# Mutational analysis of a minibinder against a DUF3718 domain-containing protein

The target is a DUF3718 domain-containing protein from an Aeromonadales bacterium.

Target sequence: MKVLKVVFLTTFLITLTTAKVEAADEAQRLISSLCDYAKGDNRSSMRKKLKQAHLKLRRIYGGVKCGPKEGFSGGSLLRISTYFGAFASAKYITQLIGGKAVGKPEKDGQTILQWTQALAASDPSKAEQLKPFIELYQSKAE

Starting binder sequence: DDEDDEADVLLVAALPEILFSNFMEDARASGSGGESADDALEFMADMRELMLDFLRERRRRRRRSA

All structures and effects described here come from computation and have not been verified by measurement.

## The charged margins

For E42K with D46L, predicted binding is much lower than for the starting design, which is the first incumbent. Both mutations remove an acid from the binder's second helix, where E42 forms a salt bridge with target K100 and D46 lies against target R59. The variant has no reliable bound structure, plausibly because a lysine and a leucine complement these positive charges poorly.

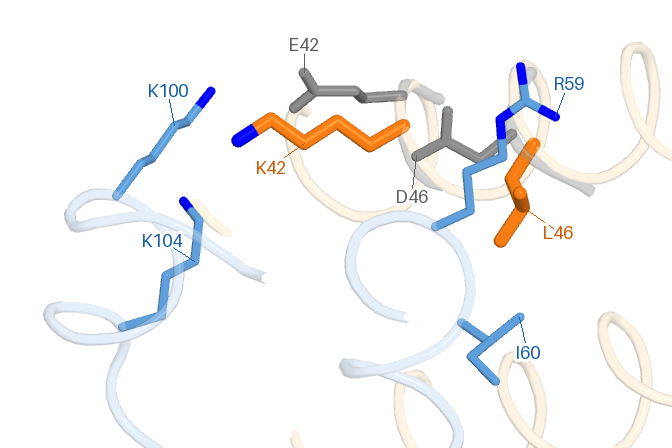
D46L and E42K overlaid on the incumbent's pose near target R59 and K100, with old side chains in gray, new ones in orange and target residues in blue. Only one of the repeated predictions is pictured each time, with dashes for its possible hydrogen bonds; the text goes by what most predictions agree on, which may be fewer bonds.

With L11M and S30R, the binder is expected to bind more tightly, and this variant becomes the incumbent. Both sites lie in the first helix. L11 has no consistent contact, whereas M11 rests on target E26 and A27. S30 only grazes target E106 and K107, whereas R30 lies along the target's P105–K107 loop and hydrogen bonds to the backbone of P105. Long, flexible side chains seem to extend the interface at both ends, though either could account for the gain.

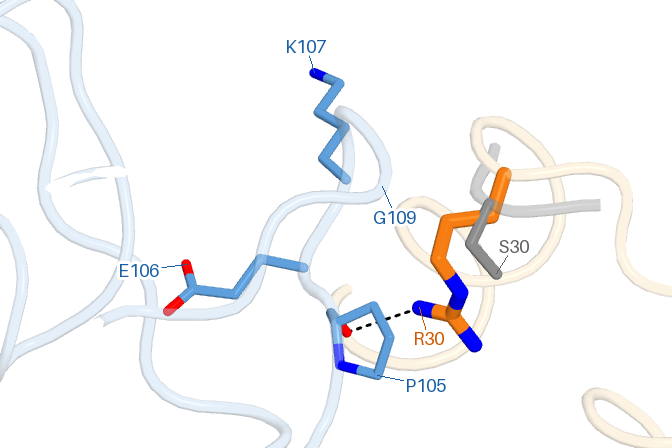
S30R beside target P105, E106 and K107.

## The nonpolar face of the two helices

The pair F43I and L50N is likely to be highly detrimental to binding relative to the incumbent. In the second helix, F43 covers target G62 and G63, and L50 meets target L55. The variant yields no dependable pose. Glycines leave the backbone exposed, and a flat ring may cover it better than a branched isoleucine can, although N50 could also contribute to the loss.

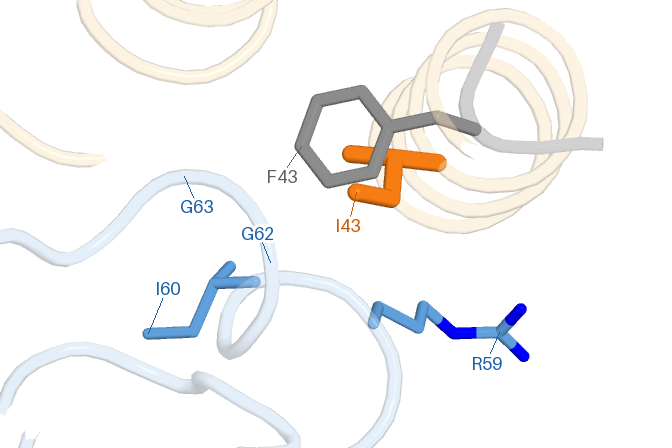
F43I overlaid on the incumbent's pose near target G62 and G63.

Adding I18W and L19N should make binding much weaker. In the middle of the first helix, I18 contacts target A24 and Q28, while L19 sits against target I60, G63 and V64. No convincing complex emerges. Tryptophan may be too bulky for its site, and asparagine brings a polar amide to a nonpolar patch.

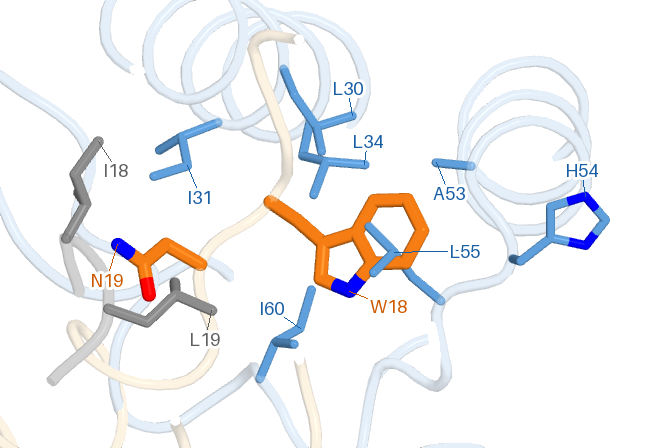
L19N and I18W overlaid on the incumbent's pose near target I31, L55 and I60.

For M11F with S32G, modelled binding holds about steady, and the incumbent stays. F11 touches the same target residues as M11, E26 and A27, while binder loop position 32 has no lasting contact before or after. Binder L15 loses its contact with target L30, at no evident net cost.

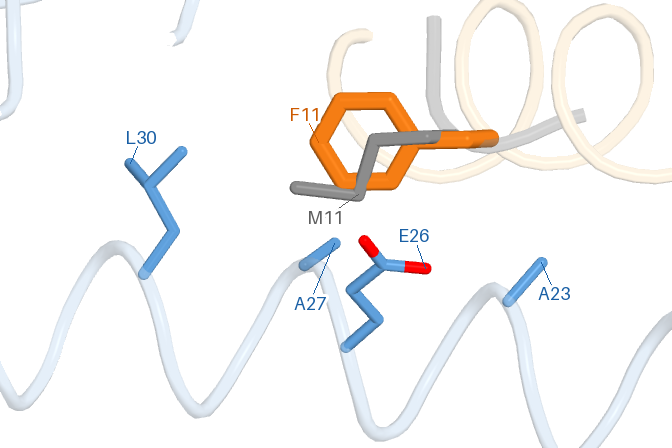
M11F beside target E26, A27 and L30.

With L15M and I18F, the binder is expected to bind far less tightly. L15 nestles among target A27, L30, I31 and L55, and I18 lies one helical turn away, against target A24 and Q28. Both replacements are hydrophobic, yet the variant has no well-defined binding mode, which suggests that shape matters as well as polarity. Both aromatics tried at position 18 accompany large losses, although neither is tested alone.

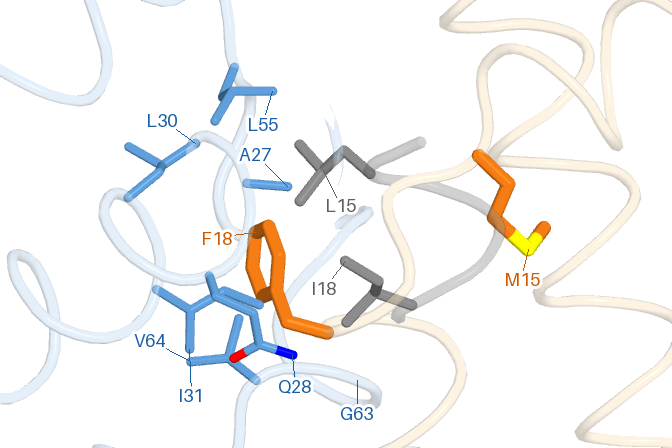
I18F and L15M overlaid on the incumbent's pose near target A27, Q28, L30 and I31.

The pair M11F and A13T is likely to be neutral for binding and is not carried forward. F11 again reproduces the methionine's contacts with target E26 and A27. Neither alanine nor threonine at binder position 13 engages the target, and binder L50 gains a contact with target I60. Position 11 thus appears to accept either a ring or a flexible nonpolar chain.

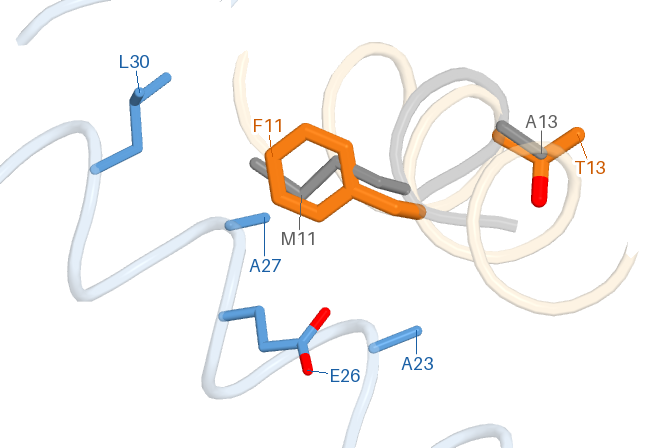
M11F and A13T, with target A23, E26, A27 and L30.

Adding L19E and D26Y should weaken binding greatly. L19E places a charge where leucine meets target I60, G63 and V64. Further along the first helix, D26Y removes an acid that forms a salt bridge with target K65 and lies against target K107. Either change could explain why no credible complex remains, since burying a carboxylate is costly and tyrosine cannot balance a lysine's charge.

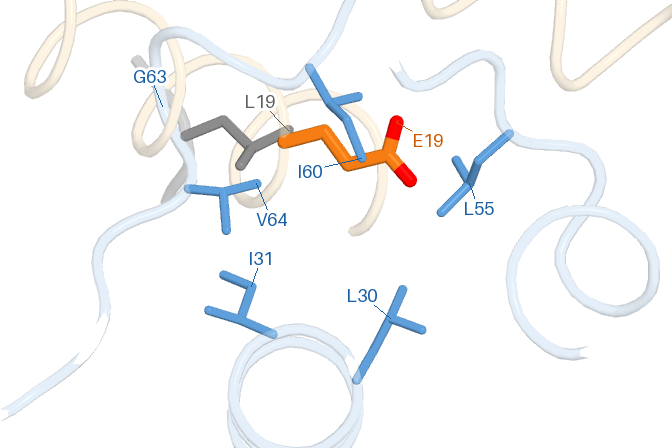
L19E overlaid on the incumbent's pose near target I60, G63 and V64.

For L19S with D26H, predicted binding is much lower. Serine is too small and polar to replace leucine against target I60 and V64, and histidine offers target K65 no negative charge. The bound arrangement is again uncertain, so the previous loss probably reflects more than the charge of E19 or the bulk of Y26.

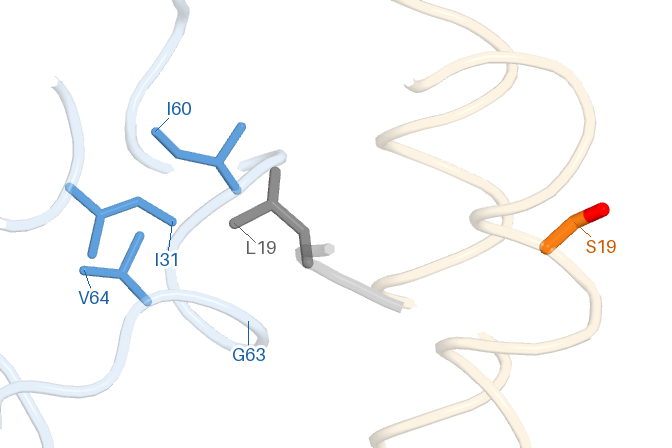
L19S overlaid on the incumbent's pose near target I31, I60, G63 and V64.

## Around target residues 59 to 65

With D46E and E49D, the binder is expected to bind about as tightly, and the incumbent stays. In the incumbent, both second-helix acids touch target R59, and D46 forms a salt bridge with it. E46 preserves that bridge, while the shorter D49 only brushes the arginine. Binder M47 and L50 gain contacts with target R59, and binder F43 loses its contact with target G63. The long, mobile arginine can presumably accommodate either acid at position 46.

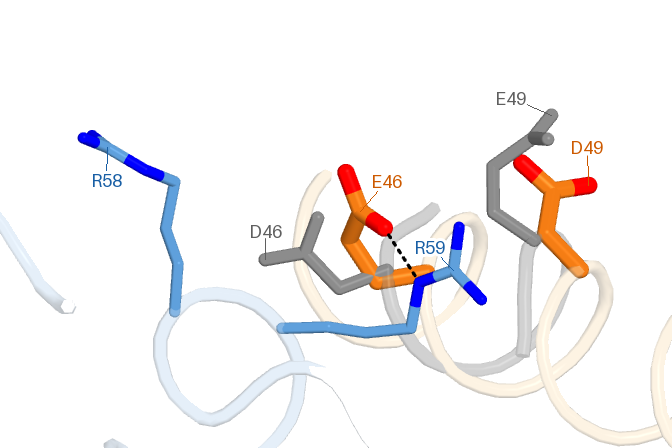
D46E and E49D near target R58 and R59.

The pair L19F and F23E is likely to be very detrimental to binding. F19 enlarges the side chain facing target I60, G63 and V64, while E23 replaces a ring lying on target G62 with a charge. No pose is predicted with confidence. Crowding at position 19 and a carboxylate against exposed backbone are both plausible causes.

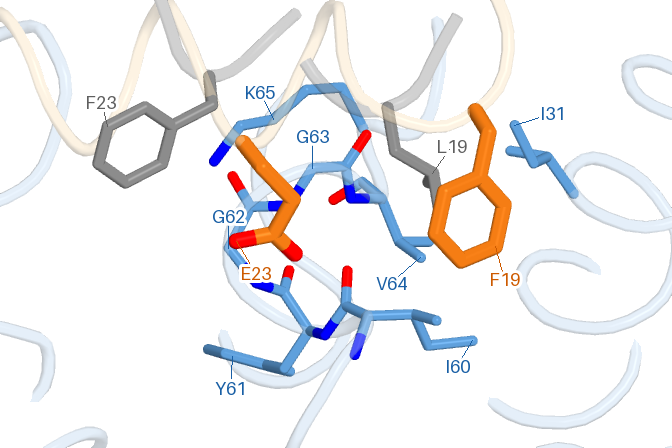
L19F and F23E overlaid on the incumbent's pose near target I60, G62, G63 and V64.

Adding F23Y and F43N should make binding far weaker. The two phenylalanines, one from each binder helix, converge on target G62, and F43 also covers target G63. The variant cannot be placed reliably on the target. Losing the ring at position 43 is the larger chemical change, but the added hydroxyl of Y23 may also be unwelcome.

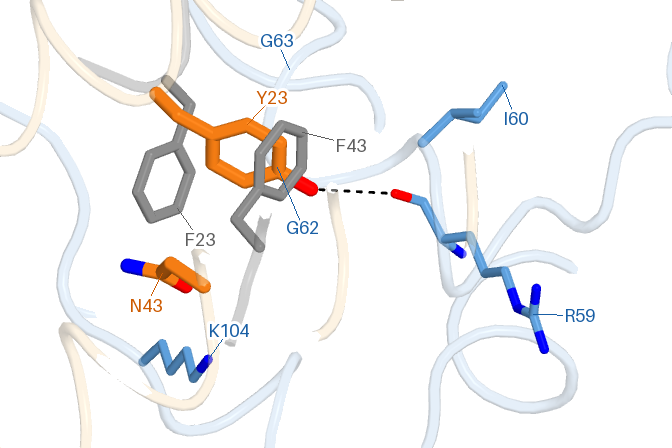
F23Y and F43N overlaid on the incumbent's pose near target G62 and G63.

For D26E with F43M, computed binding is much lower. Both mutations are conservative: E26 keeps the charge that pairs with target K65, and M43 remains nonpolar at the site facing target G62 and G63. Even so, no trustworthy complex results. The geometry of the salt bridge, the flatness of the ring or both may be needed.

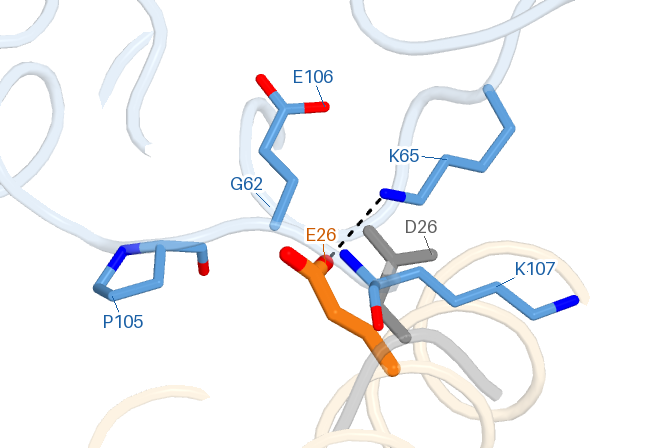
D26E near target G62, K65 and K107.

## The first helix and its neighbours on the second

With P16V and L50T, the binder is expected to bind much more tightly, and this variant becomes the incumbent. Neither proline nor valine at position 16 makes a stable target contact. L50 rests on target L55, whereas T50 only skims target L55, R59 and I60, and binder I18 gains a contact with target I31. These contacts do little to explain so large a gain. Proline lacks the amide hydrogen needed for helical hydrogen bonding, so its removal may let the first helix seat better, but the two mutations are not tested separately.

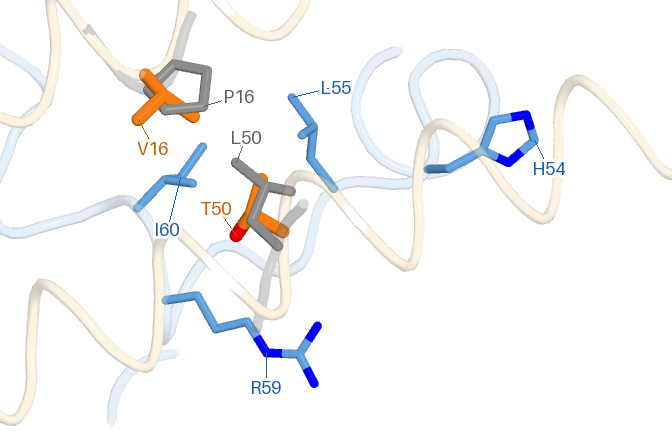
L50T and P16V, with target H54, L55, R59 and I60.

The pair A14L and F43S is likely to be strongly detrimental relative to the new incumbent. In the first helix, L14 keeps the alanine's contacts with target A23 and A24 and adds target K20, while binder L10 and M11 gain contacts with target A23 and A27, respectively. However, S43 no longer reaches target G62 or G63, and binder F23 also loses target G62. Uncovering the glycines probably outweighs the added contacts, in keeping with the other variants that replace F43.

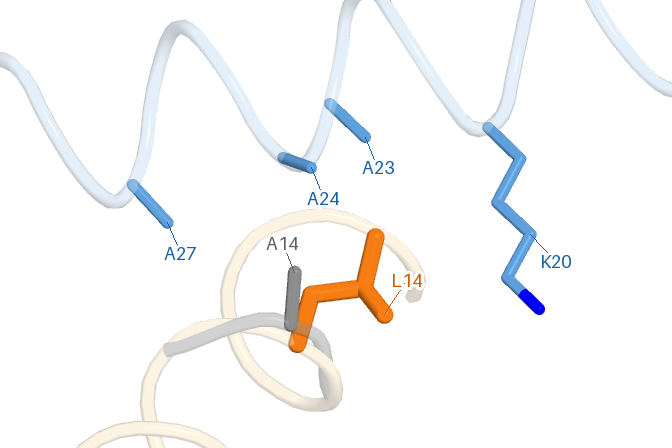
A14L beside target K20, A23, A24 and A27.

Adding M11K and R58Y should make binding weaker, so the incumbent stays. M11 now lies against target E26 and L30, whereas K11 retains only E26 and forms no salt bridge with it. Binder position 58, in the second helix, has no persistent contact as either residue. Lost nonpolar contact at position 11 would fit the tolerance of phenylalanine there, though an indirect effect of Y58 cannot be excluded.

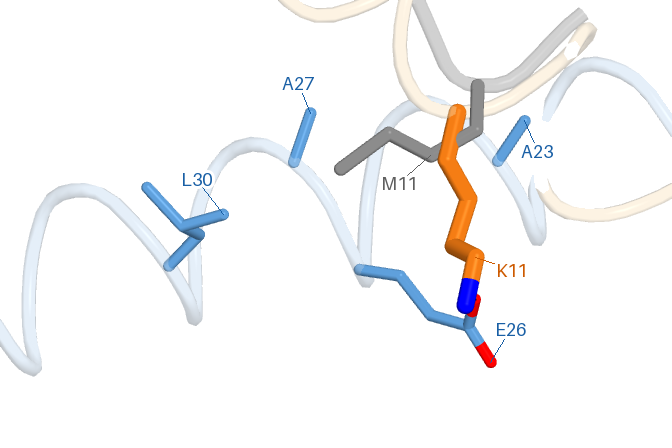
M11K beside target E26, A27 and L30.

## What the target wants from a binder

The best design carries L11M, P16V, S30R and L50T. Its interface is modelled with confidence, and it is predicted to bind far better than the starting design.

Final binder sequence: DDEDDEADVLMVAALVEILFSNFMEDARARGSGGESADDALEFMADMRETMLDFLRERRRRRRRSA

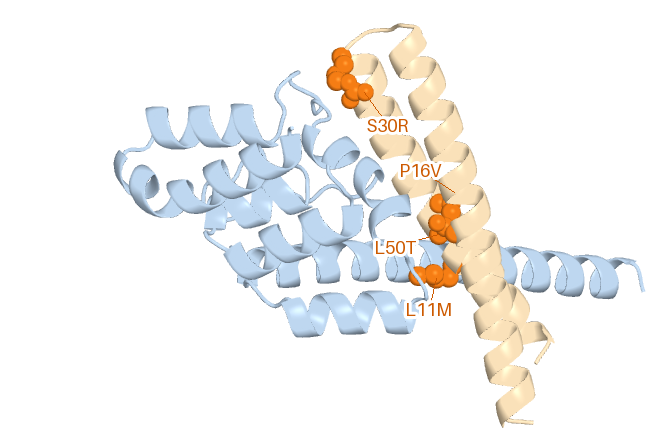
The final complex, with the target in pale blue, the binder in pale orange and side chains that differ from the start as orange spheres.

The predictions favor a closely fitted nonpolar centre. Binder L15, I18 and L19 supply medium-sized aliphatic side chains to target A27, I31, L55, I60 and V64, while binder F23 and F43 cover target G62 and G63. Every variant that alters one of these five positions fares much worse, though each carries two mutations, so the individual requirements are inferred.

Around this centre, the predictions favor acids facing the target's basic residues: binder D26 with target K65, D39 with K104, E42 with K100, and D46 and D53 with R59. Position 46 appears to accept glutamate too. At the ends of the interface, the favored combination is methionine or phenylalanine at binder position 11 and an arginine at position 30 that reaches the backbone of target P105. Valine in place of the first helix's proline, together with threonine at position 50, gives the largest predicted gain.

The changes to avoid, on this evidence, are polar or bulkier side chains at binder positions 18 and 19, replacement of either glycine-covering phenylalanine, loss of the acids facing the target's lysines and arginine, and probably lysine at position 11.